Researcher: The target is a bacterial HEAT repeat domain-containing protein.

Target sequence: MENQQDTASTLKMIADYMEKGFLDNIVDMFKRDKSLYLLIGSLIGDERSRVRIGTVALVETLKAKDADNLLSAIAGIAEFLNASNATIRGDAAYLLGIIGHRDALAFLKENTNDENELVRETVEEAIEEIKDRDADA

Starting binder: EEEEEEEDKEITEEDKKAVEKILKKFEKKMKKADPEDRELVLFFYRYKILRIKRKNPKLYRYYRPKIEEIFEKAEKEQ

Predicted starting complex, target first:
């Protein structure tokens, strides 16, 4: 049985650090504890815009420094392609494009008909970005 | 004054037209948007710009002055 209070406490600490601009500390946490990659989806679900913006910056940084471990974040991020908030759905699609791995394609292709035009465009652009990286495949 | 980047693609006229289309569409959407929708448009078009920067840094640098002017104006009118 998972301890939901420990997960919630960890998410709160990460979100608080993002609001304070402690991105380097968070990157170090992720490199030391790979299980945290499973929480990235929950971070983009946060209502605070600074947390969502910080999460995008975190993923861009982790792509540069720890790319292989980002693959474990795909499924958790993809859950938010169905969030009620259009900004969150767009964030999820954008992050999957940054990760750039074919495992994300099935999730993105299931979500090409979003009611919001901007989300639809972001999904399509993420698909294109992933395919461009896999052009040899 | 142009900067050279070793990893940059050559810029084509098709690339320029694509960026200009994105910027015109951004300006049009920002003029029509209700105050609540303006933040959404601004946020998603930042993603489009970041993708251009990632995919074709030379093209981004070519348009950077125009991009900064357009986005700065849109942010101040909020």
């Amino acid at each position: 049985m998972e301890n939901q209070q420990d997960t919630a406490s960890t998410l709160k600490m990460i979100a608080d650090y993002m609001e304070k601009g402690f991105l380097d500390n968070i990157v170090d946490m992720f490199k030391r504890d790979k299980s945290l990659y499973l929480l990235i989806g929950s971070l983009i679900g946060d209502e605070r815009s600074r947390v969502r913006i910080g999460t995008v910056a975190l993923v861009e940084t982790l792509k540069a420094k720890d790319a292989d471990n980002l693959l474990s974040a795909i499924a958790g991020i993809a859950e938010f392609l169905n969030a009620s908030n259009a900004t969150i759905r767009g964030d999820a699609a954008y992050l999957l494009g940054i990760i750039g791995h074919r495992d994300a394609l099935a999730f993105l292709k299931e979500n090409t008909n979003d009611e919001n035009e901007l989300v639809r465009e972001t999904v399509e652009e993420a698909i294109e970005e992933i395919k461009d990286r896999d052009a040899d495949a | 004054e142009e900067e050279e980047e070793e990893e940059d693609k050559e810029i084509t006229e098709e690339d320029k037209k694509a960026v200009e289309k994105i910027l015109k569409k951004f300006e049009k959407k920002m003029k029509k948007a209700d105050p609540e929708d303006r933040e959404l448009v601004l946020f998603f078009y930042r993603y489009k710009i970041l993708r251009i920067k990632r995919k074709n840094p030379k093209l981004y640098r070519y348009y950077r002055p125009k991009i900064e002017e357009i986005f700065e104006k849109a942010e101040k009118e909020q």

Modeller: Every structure and binding effect here, however plausible, is computed rather than measured.

Researcher: What does K29F+L40R+Y47F+R54Y do to the starting binder?

Modeller: Computed binding goes down sharply, so the start remains our reference. The original residues salt-bridge target E117 and E129, pack against T87 and hydrogen-bond to D91 and Y94. The variant has no reliable pose, leaving the cause unclear.

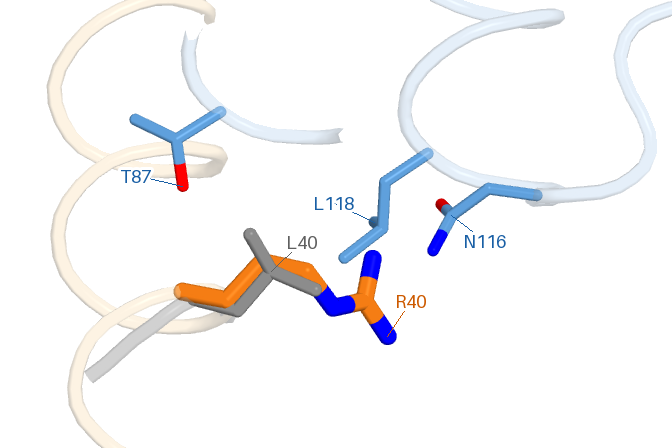
L40R is overlaid on the earlier pose near target T87, N116 and L118, with the old side chain gray, the new orange and target residues blue. Here and below, any dashes link polar atoms that lie close in one sampled model; a bond that most other predictions lack is treated as absent in the text.

Researcher: And K55F alone?

Modeller: It is predicted to bind far worse, with no trustworthy placement. Phenylalanine cannot make the lysine's salt bridge to target D132, which suggests that charge matters here.

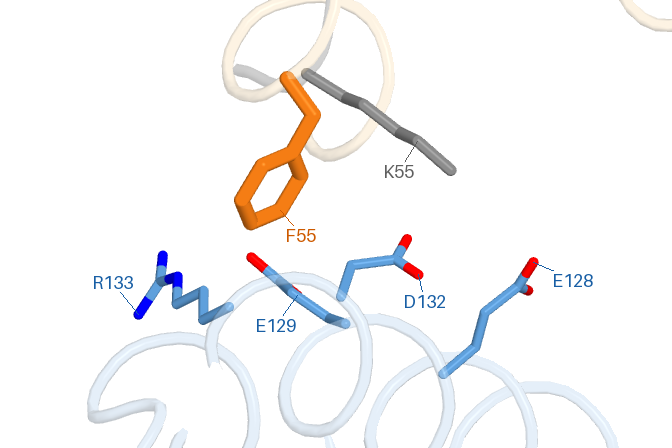
K55F is overlaid on the earlier pose near target E129 and D132.

Researcher: How about L40Q+F44L+Y45L+K48R?

Modeller: Computed binding falls steeply, and the pose is uncertain. In the reference, binder L40, F44 and Y45 cover target T87 and L118, while K48 pairs with E121 and E125. Weaker packing is a possible cause, though no substitution is isolated.

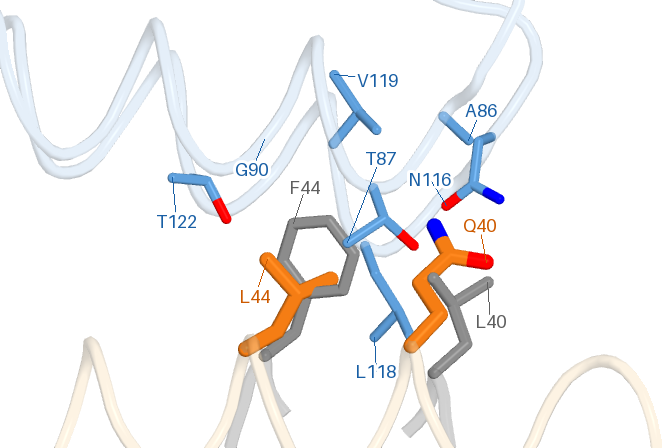
F44L and L40Q are shown near target T87, L118 and T122.

Researcher: What happens with K53R?

Modeller: It is predicted to bind better and becomes the reference. The lysine, on the binder's third helix, has no steady partner, whereas arginine salt-bridges target E60, probably through its longer reach. Binder R54 also gains packing against target Y94.

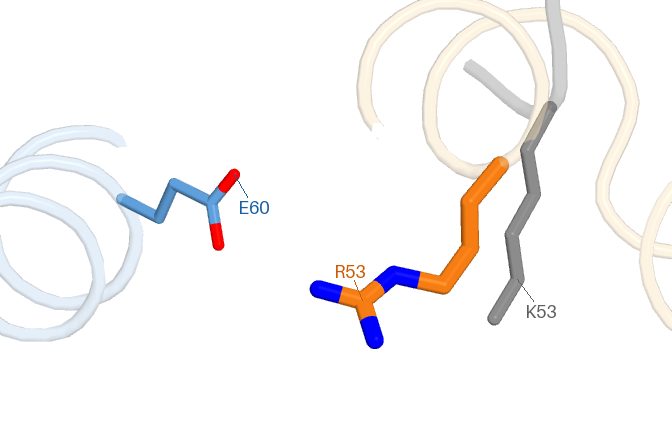
K53R is shown with target E60.

Researcher: What about V41T+F44L+L50V+R54M on top of that?

Modeller: Computed binding goes down, so we keep the reference. The pose shifts, and binder residue 44 leaves target T87, G90 and L118 for Y94, which residue 50 lets go. Methionine at 54 packs against target A57 and E60 but cannot keep arginine's salt bridges to E60 and E129. Any of these could contribute.

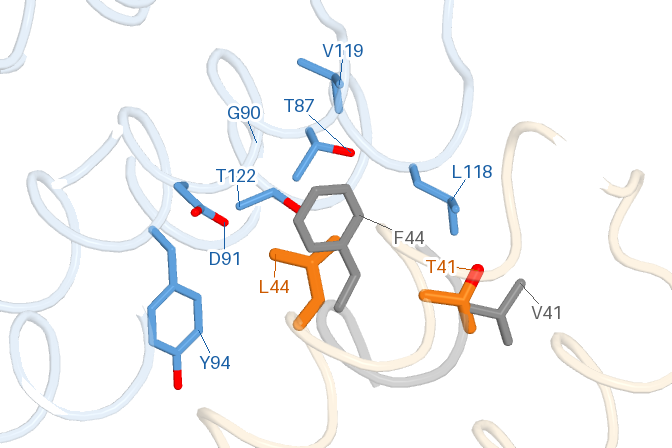
F44L and V41T are shown near target T87, Y94 and L118.

Researcher: And Y47N?

Modeller: That design is predicted to bind worse. Tyrosine packs against target V56, D91 and Y94 and hydrogen-bonds to D91, while the smaller asparagine keeps only the Y94 contact. Binder R51 also loses target E125.

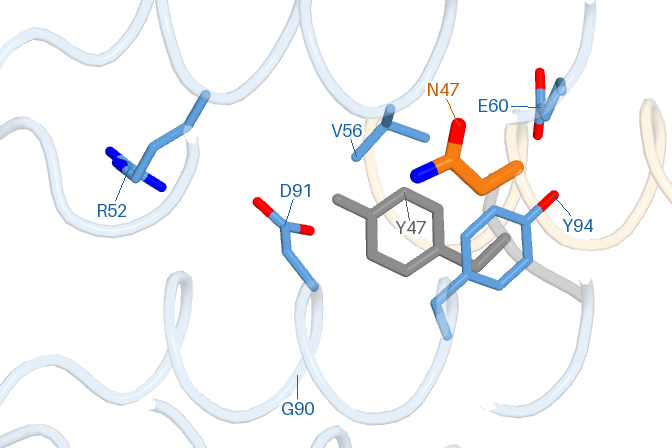
Y47N is shown near target V56, D91 and Y94.

Researcher: What about F44H+Y47N?

Modeller: Computed binding goes up, making this the reference. Phenylalanine only packs, against target T87, G90 and L118. Histidine packs against L118 and E121 and hydrogen-bonds to E121, T122 and the L118 backbone. Binder N47 now hydrogen-bonds to target D91 as well. Since Y47N alone loses ground, histidine appears to make the difference, perhaps by satisfying polar groups that phenylalanine cannot.

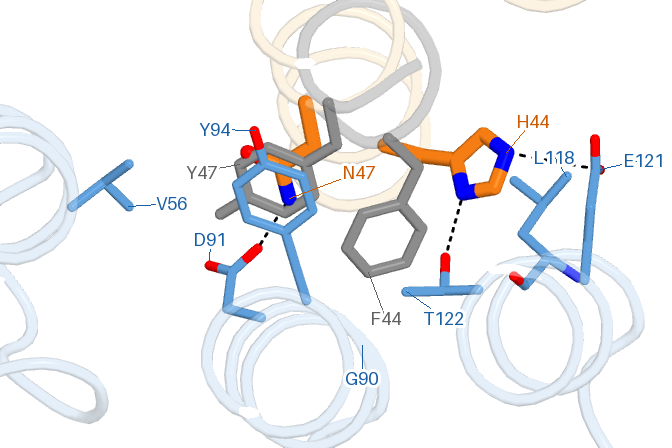
F44H and Y47N are shown with target D91, Y94, L118, E121 and T122.

Researcher: How does E39M+L40F+F43V+R51T fare?

Modeller: Much worse, by prediction. Binder F40 touches more of the target, adding N116 and V119, but residues 39 and 51 lose their salt bridges to target R52 and E129. Binder H44 also loses hydrogen bonds. The extra packing seems not to repay these losses.

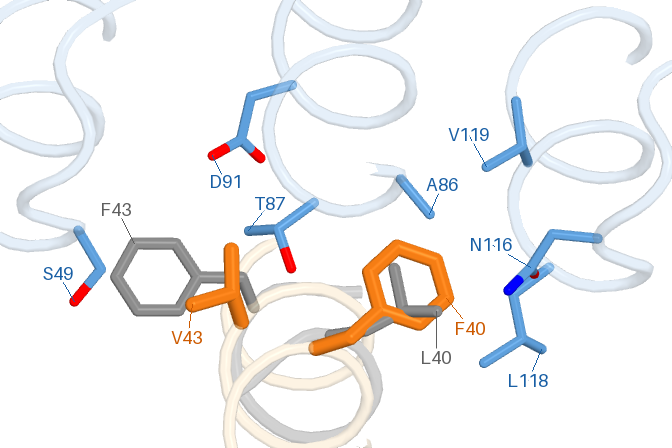
L40F and F43V are shown near target A86, T87 and L118.

Researcher: And E1S+R38Y+R51K+Q78M?

Modeller: This design is predicted to bind better and takes over as the reference. Binder K51 keeps arginine's salt bridge to target E129 and backbone hydrogen bond with Y94. The other substituted residues have no steady target contact, and H44 loses its hydrogen bond to target E121, so the contacts do not explain the gain.

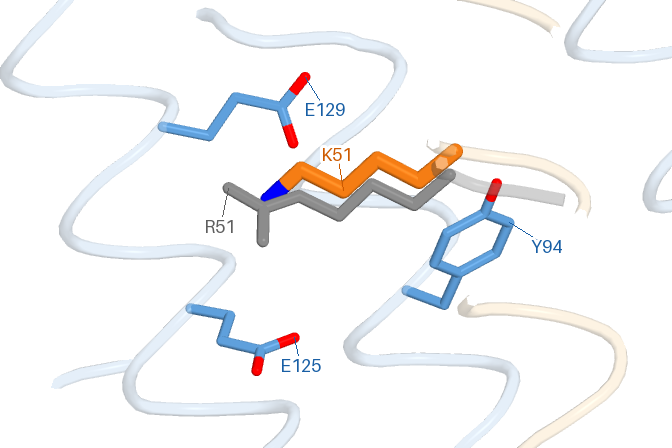
R51K is shown with target Y94, E125 and E129.

Researcher: What does E3A do?

Modeller: Computed binding is essentially unchanged, and the reference stays. Neither side chain at this position in the binder's first helix steadily touches the target.

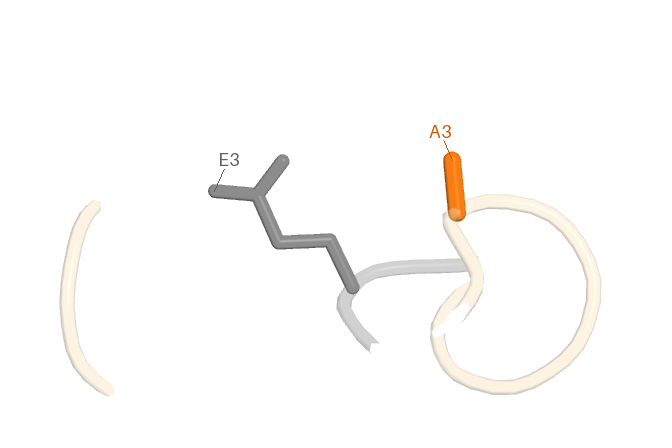
E3A is shown with the old binder overlaid on the new pose and no target residue nearby.

Researcher: What about reverting with H44F?

Modeller: Computed binding drops a long way. Phenylalanine only grazes target T122, giving up histidine's hydrogen bonds and its packing on L118 and E121. This supports the value of histidine, at least alongside binder N47.

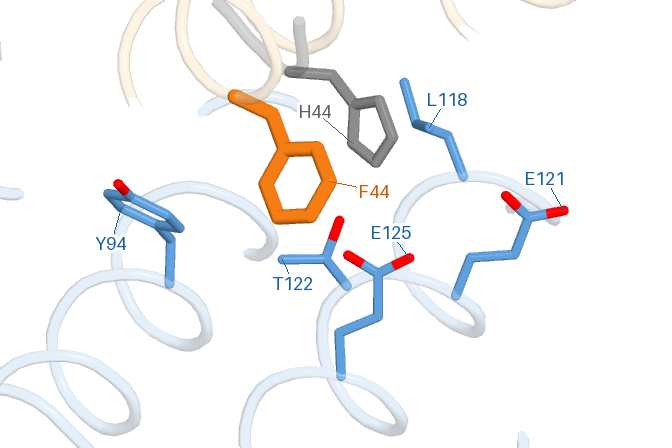
H44F is shown near target L118, E121 and T122.

Researcher: And F43K?

Modeller: It is predicted to bind far worse. Phenylalanine rests against target S49, I53 and T87. Lysine gains a salt bridge to D91 but sits near the like-charged R52, and binder N47 loses its hydrogen bonds to target D91 and Y94. Repulsion and competition for D91 may both hurt.

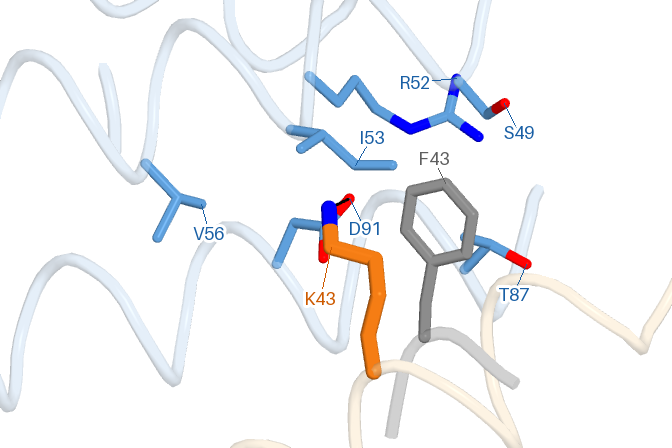
F43K is shown near target R52, I53 and D91.

Researcher: How about K29R+H44F+N47V+K55E?

Modeller: Computed binding goes down heavily, with no dependable pose. The design removes the hydrogen-bonding side chains at 44 and 47 and puts an acid at 55, where lysine pairs with target E129. H44F is already damaging alone, so the others' share is unknown.

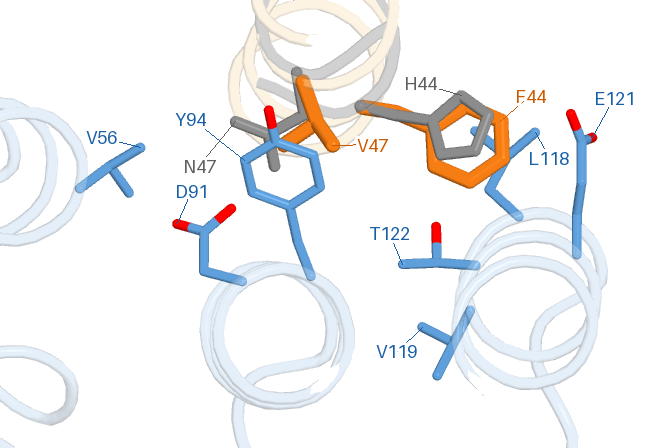
H44F and N47V are overlaid on the earlier pose near target D91, Y94 and T122.

Researcher: What happens with E39Q?

Modeller: The prediction is weaker binding. Glutamate salt-bridges target R52 and packs against T87, while glutamine keeps just a hydrogen bond to R52. Their shapes are similar, so the charge probably matters.

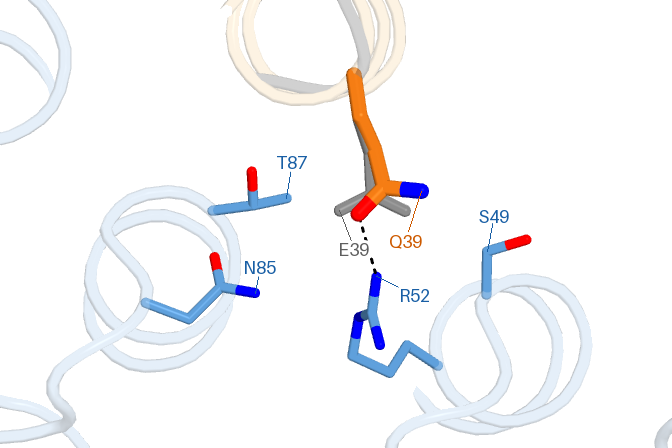
E39Q is shown near target R52 and T87.

Researcher: And E39Y?

Modeller: Computed binding goes down markedly. Tyrosine lies against target S49 and gives up both R52 and T87. Binder K51 also loses its backbone hydrogen bond with target Y94.

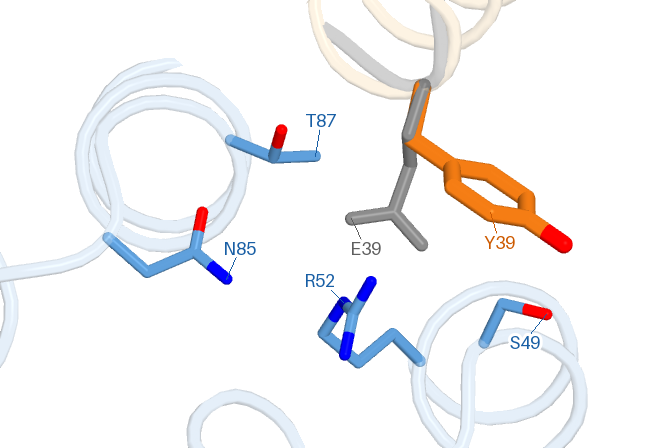
E39Y is shown near target S49 and R52.

Researcher: What about I11P+D15S+K31A+I52V?

Modeller: It is predicted to bind about as well, and is not carried forward. None of these residues steadily contacts the target. Elsewhere, binder L50 gains packing on target E60, while H44 loses its hydrogen bond to the target's L118 backbone.

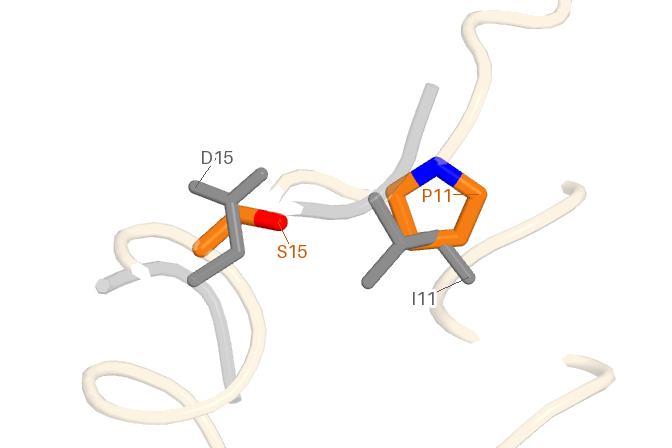
I11P and D15S are shown with no target residue nearby.

Researcher: How does E39W fare?

Modeller: Far worse in computed binding. Like tyrosine, tryptophan settles against target S49 and forfeits the R52 salt bridge. An aromatic ring seems a poor replacement for that charge pair.

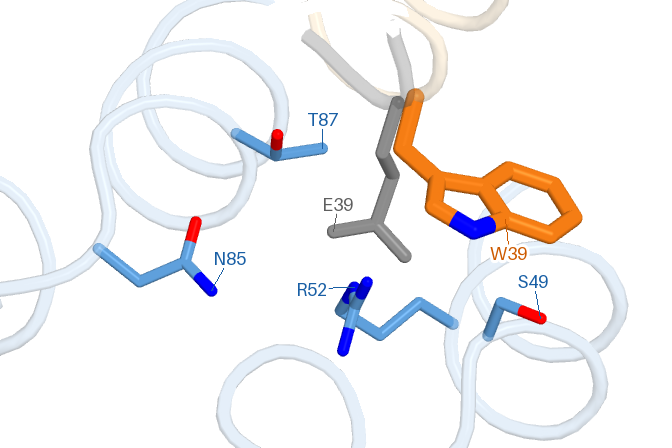
E39W is shown near target S49 and R52.

Researcher: And R46E?

Modeller: It is predicted to bind much worse, and no pose is credible. Arginine only brushes target I53, so its contacts do not account for the drop. An added negative charge may suit this largely acidic surface poorly.

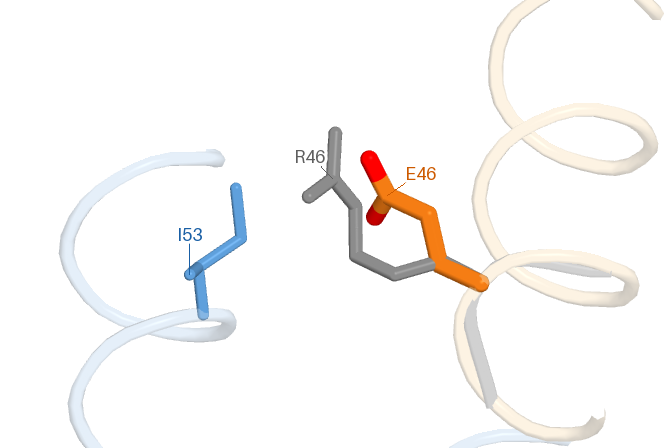
R46E is overlaid on the earlier pose near target I53.

Researcher: What about D15S+L42I+F43A+R64K?

Modeller: Computed binding goes up, and this becomes the reference. Alanine gives up phenylalanine's packing on target S49, I53 and T87, only skimming T87 and D91, and the other substituted residues have no steady target contact. The contacts leave the gain unexplained, but the large ring appears dispensable in this combination.

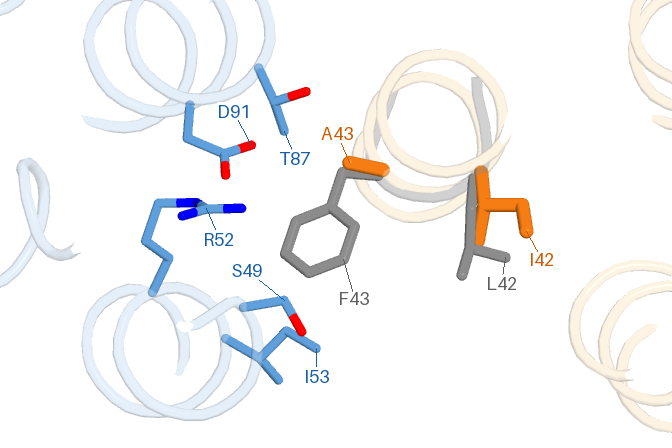
F43A and L42I are shown near target I53, T87 and D91.

Researcher: Which design is best overall?

Modeller: That last one, which is predicted to bind far better than the start. It carries K53R, F44H+Y47N, E1S+R38Y+R51K+Q78M and D15S+L42I+F43A+R64K.

Final binder: SEEEEEEDKEITEESKKAVEKILKKFEKKMKKADPEDYELVIAHYRNKILKIRRKNPKLYRYYKPKIEEIFEKAEKEM

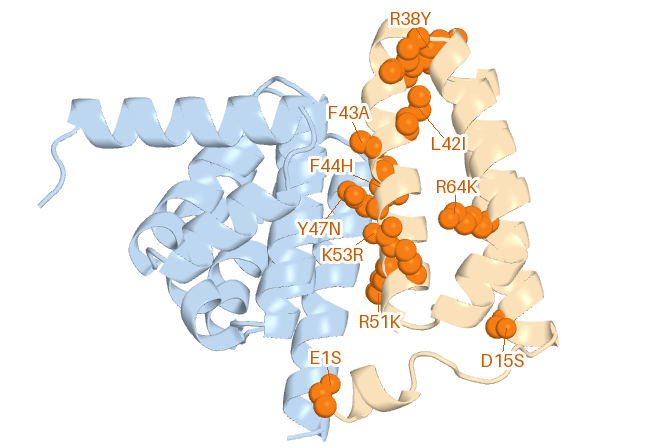
The final complex shows the target in pale blue, the binder in pale orange and side chains that differ from the start as orange spheres.

Researcher: What does this target want from a binder?

Modeller: The predictions favor a helix with a polar center and complementary charges around it. At the center, binder H44 hydrogen-bonds to target T122 and packs against L118 and E121, while N47 engages D91 and Y94. Asparagine is favored only together with the histidine. Binder L40 adds nonpolar packing on target A86 and T87, and R46 rests against I53.

The target's acids are matched by basic side chains: binder K29 meets E117, K48 meets E121 and E125, R53 meets E60, and K51, R54 and K55 gather at E129. Target R52 calls for the opposite charge, supplied by binder E39.

The predictions disfavor neutral or aromatic replacements at binder position 39, lysine at 43, phenylalanine at 44 alongside N47, glutamate at 46 and phenylalanine at 55. Alanine at 43 and lysine at 51 are accepted, though each appears only in combination with other substitutions.